The binder covers an exposed β-strand of an exonuclease from Actinomycetota, along with the neighbouring helices and the end of the target chain. The starting design, a 63-residue minibinder, pairs its first strand with this target strand. All structures and binding outcomes here are computational estimates, and none has been measured.

Target sequence: MRAYLDIETSFSNELTVIGFYIADNGTLIQMIGEEITPDTLMGHLDGVTTIYTYNGNRFDLPMIRQCLGVNLRKGFESRDLMYDCWKRNLKGGLKVVEQTLGIARSIFGRGEDDPRILWRRYRLHRSLDALERLLEYNREDTLNLVLLEKCLEEGRRGDEVSCSAPVDSYLRLI

Starting binder: MSRDGRPDLVAIVTAPADSVRAFIANKAAQGYELVEKRILRERREGGVLWQRVRLAFVRRRRR

Computed backbone of the complex, before any changes:
Amino acid sequence: MRAYLDIETSFSNELTVIGFYIADNGTLIQMIGEEITPDTLMGHLDGVTTIYTYNGNRFDLPMIRQCLGVNLRKGFESRDLMYDCWKRNLKGGLKVVEQTLGIARSIFGRGEDDPRILWRRYRLHRSLDALERLLEYNREDTLNLVLLEKCLEEGRRGDEVSCSAPVDSYLRLI
Amino acid sequence: MSRDGRPDLVAIVTAPADSVRAFIANKAAQGYELVEKRILRERREGGVLWQRVRLAFVRRRRR
């Protein structure tokens, strides 16, 4: 199975959210805070063979290894879409590449939407709204990897990016 | 349950209701018993019931 993975971290470089979308069964999974353990992570990745990320070879996978002692580059094929983008002169962070390709985004992760600020508001001030906003941001980053990978495979058929399934649309709305 | 009463596996799953049931069934086959299902949101669209759920499981020990 193919998994699309994105993480969030705190100001102290702790894992706050791990999101994975399992494309073969249309399922988004989000693990939060203390629920993130080596056993829970590996349990959710059972049957996964390929892990897609953006800049994950330099950030997400090393962070998981540092925080959890889990090396996801062993036992899984790692597909870092930033390298695929670079080969096509699509440079910059995920949000810049999204804008270039016409991939929609609602939460930009800046200012009050900084995922580290949202986590702090949740942990220190018990803000459930901040947690929901953080989970929405992580969901959007994760699902946008699916659209990005599809765009790269299709070679941009015109000016608009299409998702392969309605499931993507509804996963973004709820 | 773990020693401190926490479940062994917790996830927030967002999927069609049939896919949530399949996820739960797959975890049961892996030796995880569902101990909590909390529906956070539901939306029916195009004949499909979409769910966002918090799931908690405990790992069953072999005897």
């Amino acid at each position: 199975m193919r998994a699309y993975l994105d993480i969030e971290t705190s100001f102290s470089n702790e894992l706050t959210v791990i999101g994975f979308y399992i494309a073969d069964n249309g399922t988004l999974i989000q693990m939060i805070g203390e629920e993130i353990t080596p056993d829970t992570l590996m349990g959710h990745l059972d049957g996964v063979t390929t892990i897609y990320t953006y800049n994950g070879n330099r950030f997400d996978l090393p962070m998981i290894r540092q925080c959890l002692g889990v090396n996801l580059r062993k036992g899984f094929e790692s597909r870092d879409l930033m390298y695929d983008c670079w080969k096509r002169n699509l440079k910059g962070g995920l949000k810049v590449v999204e804008q270039t390709l016409g991939i929609a985004r609602s939460i930009f992760g800046r200012g009050e939407d900084d995922p580290r600020i949202l986590w702090r508001r949740y942990r220190l001030h018990r803000s459930l709204d901040a947690l929901e906003r953080l989970l929405e941001y992580n969901r959007e980053d994760t699902l946008n990897l699916v659209l990005l990978e599809k765009c790269l495979e299709e070679g941009r058929r015109g000016d608009e990016v299409s998702c392969s399934a309605p499931v993507d649309s509804y996963l973004r709305l709820i | 349950m773990s020693r401190d009463g926490r479940p062994d596996l917790v996830a927030i799953v967002t999927a069609p209701a049939d896919s949530v049931r399949a996820f739960i069934a797959n975890k049961a086959a892996q030796g995880y018993e569902l101990v909590e299902k909390r529906i956070l949101r539901e939306r029916r669209e195009g004949g499909v019931l979409w769910q966002r759920v918090r799931l908690a499981f405990v790992r069953r020990r072999r005897r």

Each variant is compared with the parent sequence, the best design up to that point. Mutated residues always belong to the binder.

## Variant 1: position 30

With asparagine in place of Gln30, the design ranks about the same. In the binder's helix, glutamine only grazes target Gly43 and Asp46, so the shorter amide gives up little by losing touch. The parent is kept.

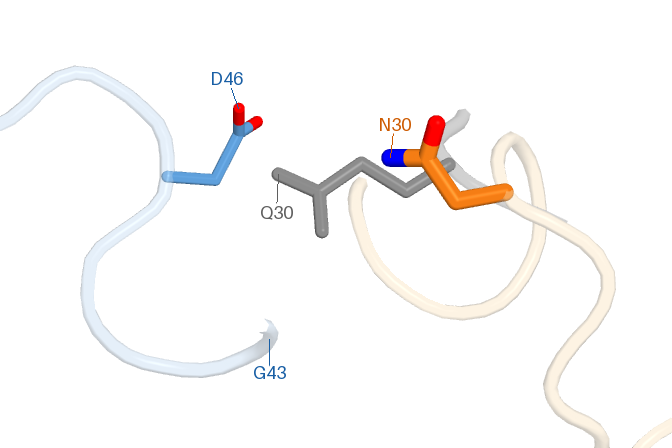
Asparagine in place of Gln30 near target Gly43 and Asp46, with the old side chain gray, the new one orange and target residues blue. The close-ups each come from a single predicted structure, whose polar contacts are dashed; the text counts only contacts that most of the models share.

## Variant 2: position 6

Lysine in place of Arg6 leaves predicted binding unchanged. This loop keeps its positive charge and loses only a glancing contact with target Glu34. Arginine stays.

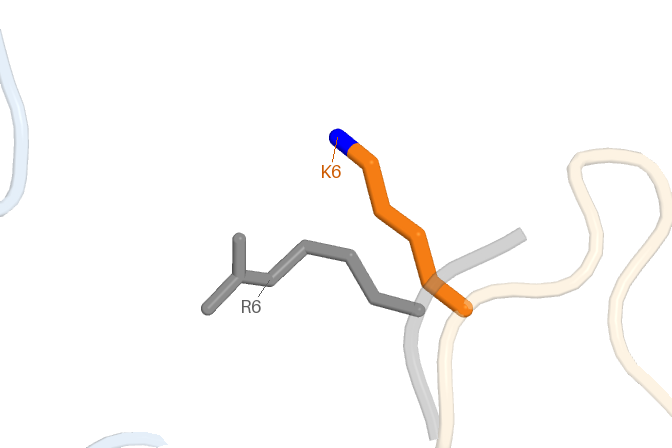
Lysine in place of Arg6, with the old binder overlaid on the new pose and no target residue near enough to draw.

## Variant 3: position 13

Isoleucine in place of Val13 performs like the parent in silico. Valine, in the first strand, brushes target Thr27, Leu28 and Ile29. The larger isoleucine packs against Thr27 and Ile29, and binder Trp50 gains target Leu171, but the added packing brings no evident benefit and is not retained.

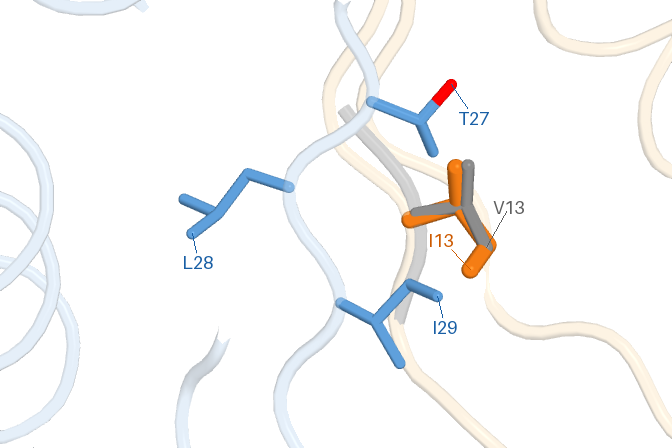
Isoleucine in place of Val13, beside target Thr27, Leu28 and Ile29.

## Variant 4: position 52

Predicted binding holds level with phenylalanine in place of Arg52. The ring preserves this third-strand position's contact with target Ile174 and removes a positive charge near target Arg139. Any relief of repulsion appears negligible, and the parent stands.

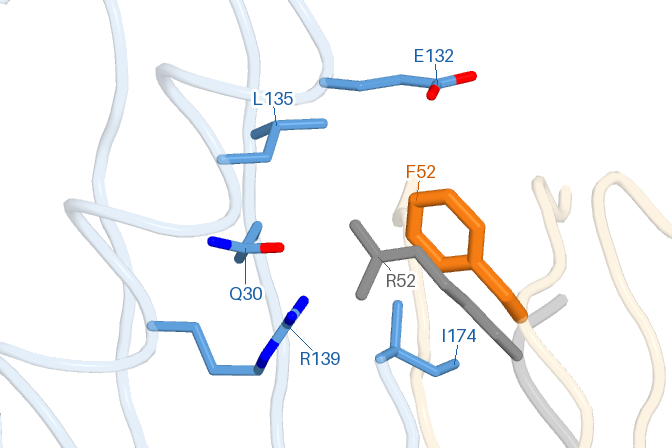
Phenylalanine in place of Arg52, with target Glu132, Arg139 and Ile174.

## Variant 5: position 30

Phenylalanine in place of Gln30 ranks alongside the parent. It rests against target Asp46, which glutamine only skims, but a nonpolar ring is an unpromising partner for a carboxylate. Glutamine remains.

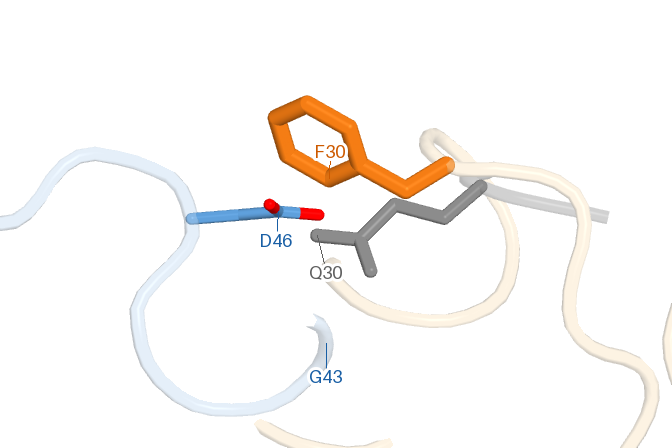
Phenylalanine in place of Gln30, near target Gly43 and Asp46.

## Variant 6: positions 11, 30 and 45

Combining lysine in place of Ala11, methionine in place of Gln30 and arginine in place of Glu45 gives a variant expected to be a weaker binder. It has no reliable pose and is discarded. Ala11 lies close to target Ile29, Gln30 and His44, where a long, charged side chain may not fit, although the other mutations could contribute.

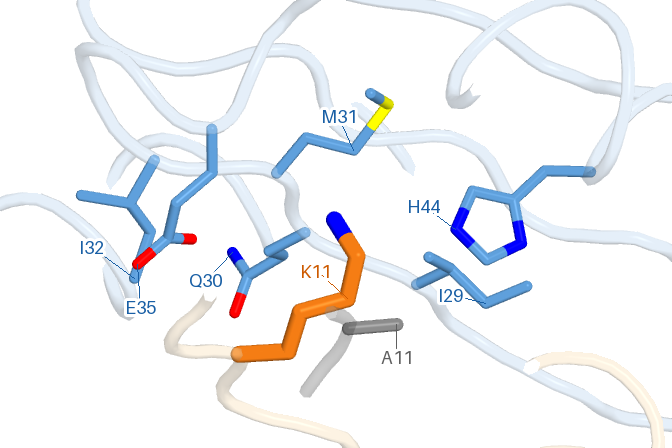
Lysine in place of Ala11, with target Ile29, Gln30 and His44.

## Variant 7: position 45

Tyrosine in place of Glu45 makes no appreciable difference to the ranking. Glutamate, in the second strand, has no lasting target contact. Tyrosine reaches target Tyr170, and binder Trp50 adds target Leu171, yet extra packing again fails to displace the parent.

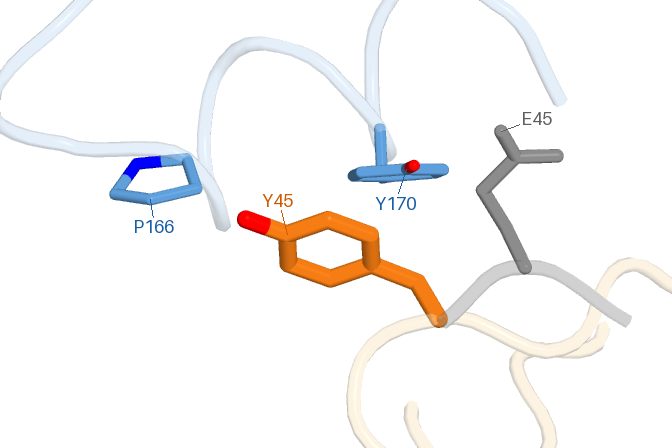
Tyrosine in place of Glu45, beside target Pro166 and Tyr170.

## Variant 8: positions 6, 12 and 52

With methionine in place of Arg6, glutamate in place of Ile12 and methionine in place of Arg52, the design underperforms in silico and is dropped. Its placement on the target becomes uncertain. Ile12 hydrogen-bonds backbone to backbone with target Gln30 and packs against target Ile32. A charge on that hydrophobic surface is a plausible cause, though not an isolated one.

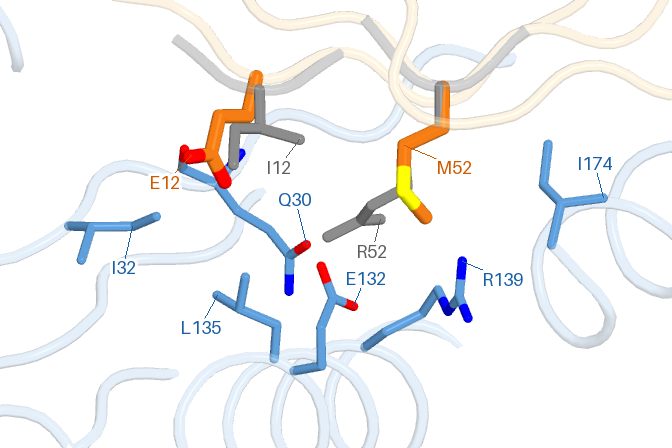
Glutamate in place of Ile12 and methionine in place of Arg52, overlaid on the earlier pose near target Ile32, Leu135 and Ile174.

## Variant 9: positions 26, 43 and 61

Aspartate in place of Asn26, glutamate in place of Arg43 and proline in place of Arg61 together rank far better, and this variant becomes the parent. Arg43 gives up its contact with target Leu173, and none of the new residues touches the target consistently, so their contacts do not explain the gain. The binder's reduced positive charge may suit nearby acidic residues, but no single mutation can be credited.

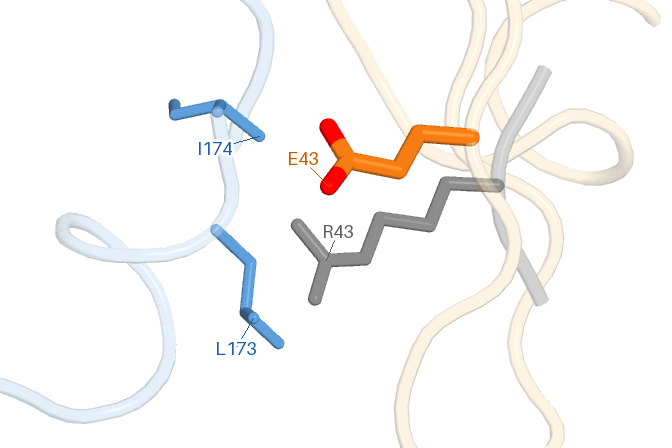
Glutamate in place of Arg43, with target Leu173 and Ile174.

## Variant 10: position 12

Serine in place of Ile12 is predicted to bind far worse and is rejected. In the current parent, isoleucine lies against target Gln30, Ile32 and Leu135, while the variant finds no dependable pose. Serine could still make the backbone hydrogen bond, which suggests that hydrophobic bulk helps hold the strands together, consistent with the glutamate variant.

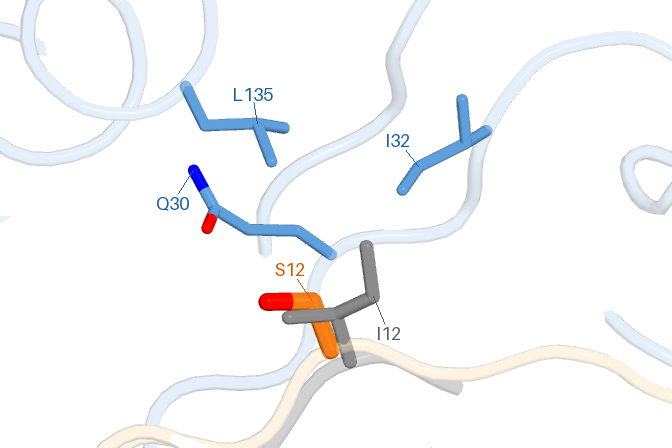
Serine in place of Ile12, with target Gln30, Ile32 and Leu135.

## Variant 11: position 11

Glycine in place of Ala11 outperforms the parent in silico and is carried forward. It still brushes target Gln30 and His44, but no longer Ile29. Binder Gln30 gains a hydrogen bond to target Asp46, while binder Ile12 loses its packing on target Gln30 and Leu135, and binder Arg41 its salt bridge to target Glu136. Removing the methyl group may let the binder settle differently in a tight space.

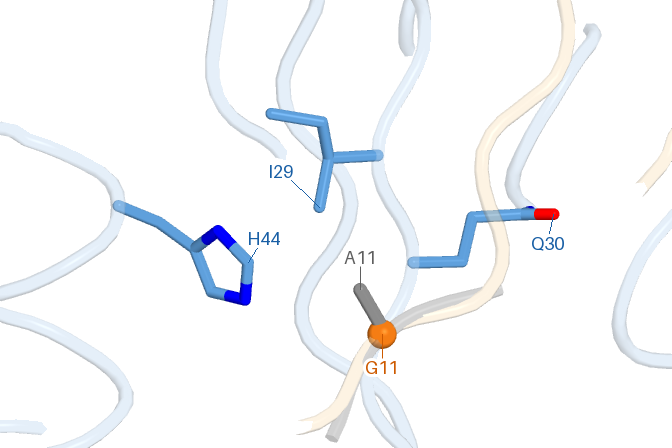
Glycine in place of Ala11, near target Ile29, Gln30 and His44.

## Variant 12: position 23

Isoleucine in place of Phe23 ranks about the same and is not adopted. The helix loses its contact with target Ile29, and the pose shifts. Binder Leu9 leaves target Thr40, Gly43 and His44 for Leu131, while binder Asp8 forms salt bridges with target Arg123 and Arg126. The new contacts may offset the lost ones.

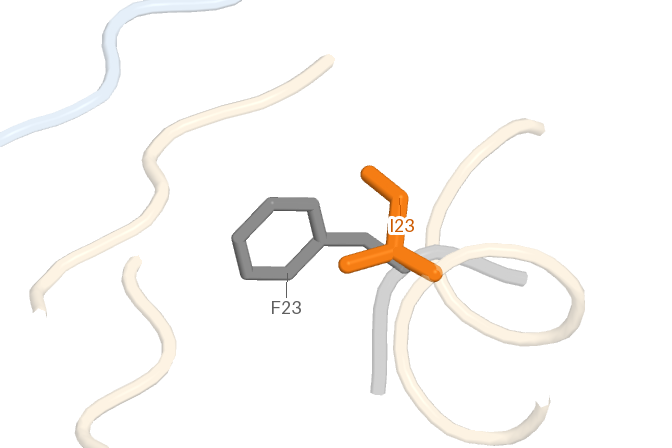
Isoleucine in place of Phe23, with the old binder superimposed on the new pose and no target residue within drawing range.

## Variant 13: position 11

Tyrosine in place of Gly11 is expected to make a much weaker binder. No credible pose remains, probably because the ring cannot fit where glycine approaches target Gln30 and His44. Crowding would also account for the alanine and lysine results. Glycine is kept.

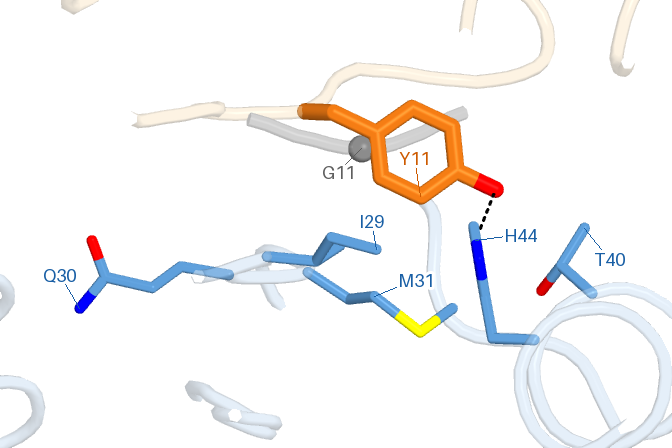
Tyrosine in place of Gly11, among target Ile29, Gln30, Thr40 and His44.

## Variant 14: positions 9, 15 and 50

A variant with isoleucine in place of Leu9, serine in place of Ala15 and tyrosine in place of Trp50 ranks far worse and is set aside. Leucine's packing against target Thr40, Gly43 and His44 dwindles to light contact with Thr40 and His44. Serine keeps target Thr27, while the smaller aromatic holds target Tyr170 and Leu173 but loses Ile174. Binder Val10 also loses its backbone hydrogen bond to target His44, and binder Arg52 a salt bridge to target Glu136. Loosening at both ends of the interface may be responsible.

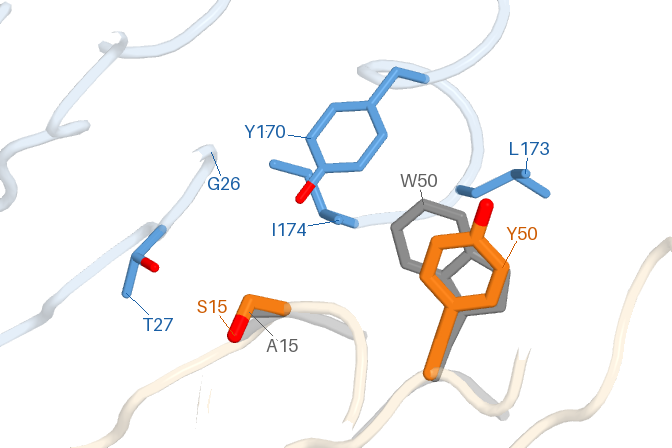
Tyrosine in place of Trp50 and serine in place of Ala15, with target Thr27, Tyr170, Leu173 and Ile174.

## Variant 15: positions 9, 32 and 52

Predicted binding is far worse with alanine in place of Leu9, leucine in place of Tyr32 and isoleucine in place of Arg52. The pose is unresolved, and the parent is retained. Alanine lacks leucine's reach toward the target helix, and isoleucine cannot reproduce arginine's salt bridges to target Glu132 and Glu136. Tyr32 only grazes target Gly43. The individual effects cannot be separated.

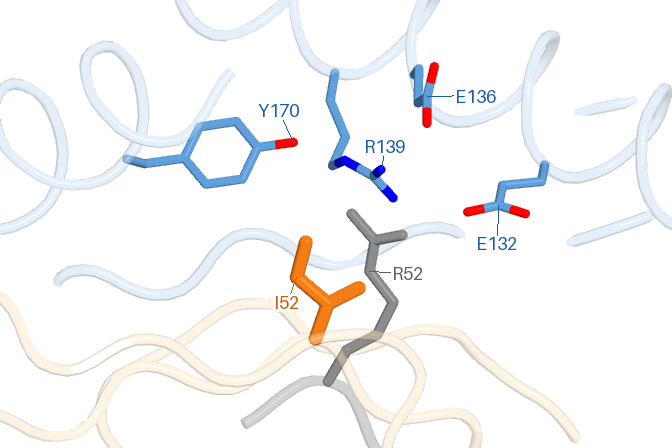
Isoleucine in place of Arg52, near target Glu132, Glu136 and Arg139.

## Variant 16: positions 15, 30 and 54

Glycine in place of Ala15, aspartate in place of Gln30 and leucine in place of Arg54 jointly underperform in silico and are not kept. Position 15 leaves target Thr27 and merely skims Ile174, although binder Val13 now packs on Thr27. Aspartate turns the hydrogen bond with target Asp46 into an encounter between like charges, and leucine forfeits the salt bridge to target Glu35. Any of these could contribute.

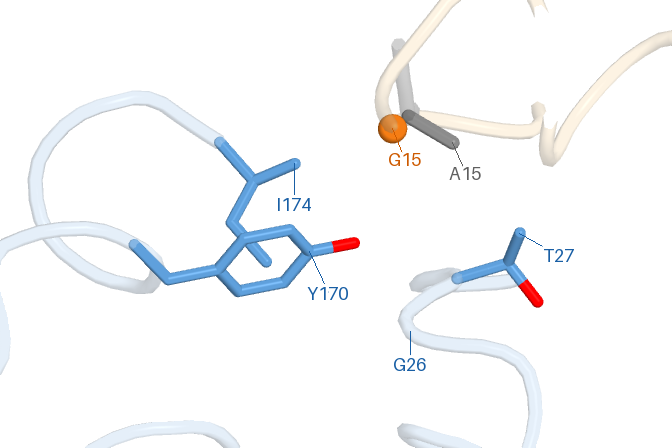
Glycine in place of Ala15, with target Gly26, Thr27 and Ile174.

## Variant 17: position 10

Serine in place of Val10 is predicted to bind far better and is adopted. Valine simply packs against target Glu35, whereas serine hydrogen-bonds to it and keeps the backbone hydrogen bond to target His44. Giving the carboxylate a polar partner likely explains the gain, which comes despite the loss of binder Arg52's salt bridge to target Glu136.

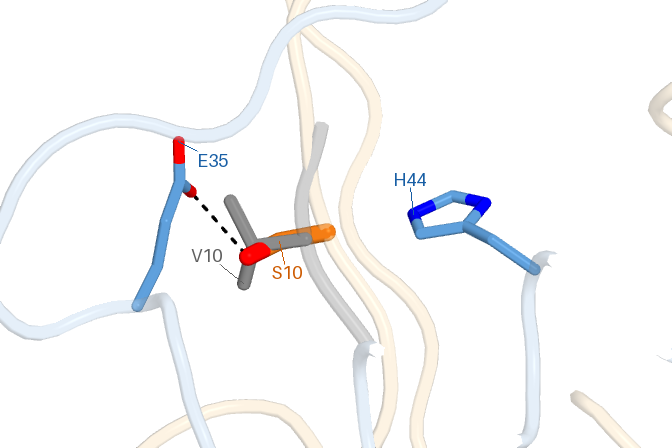
Serine in place of Val10, with target Glu35 and His44.

## What the target favors

Variant 17 is the best design overall. It carries Ser10, Gly11, Asp26, Glu43 and Pro61, ranks far better than the start, and has a confidently predicted interface.

Final binder: MSRDGRPDLSGIVTAPADSVRAFIADKAAQGYELVEKRILREEREGGVLWQRVRLAFVRRPRR

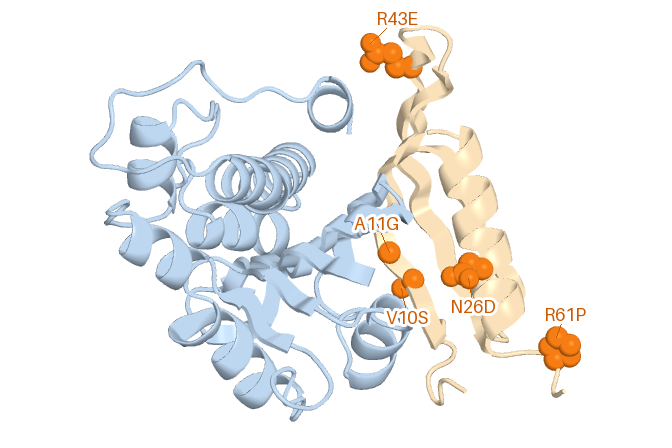
The final complex, with the target pale blue, the binder pale orange and side chains that differ from the start as orange spheres.

The predictions favor a binder strand whose positions 12 and 14 pair with the backbone of target Gln30 and Leu28. Along it, they favor a small hydrogen-bond donor at 10 for target Glu35, glycine at 11 and a hydrophobic side chain at 12.

On either side, the modelled interface rests on binder Leu9 against target Thr40, Gly43 and His44, and binder Trp50 against target Tyr170, Leu173 and Ile174. Binder Gln30, Arg52 and Arg54 supply polar or positive partners for target Asp46, Glu132 and Glu35, respectively. Support for keeping these residues is less direct, since they are lost at a cost only in combined mutations, and earlier single replacements at 30 and 52 are neutral.

Extra packing at binder positions 13, 30 and 45 brings no predicted gain. The predictions argue most clearly against bulk at 11 and a small polar residue at 12, and more tentatively against trimming Leu9 or Trp50 or placing an acid opposite target Asp46.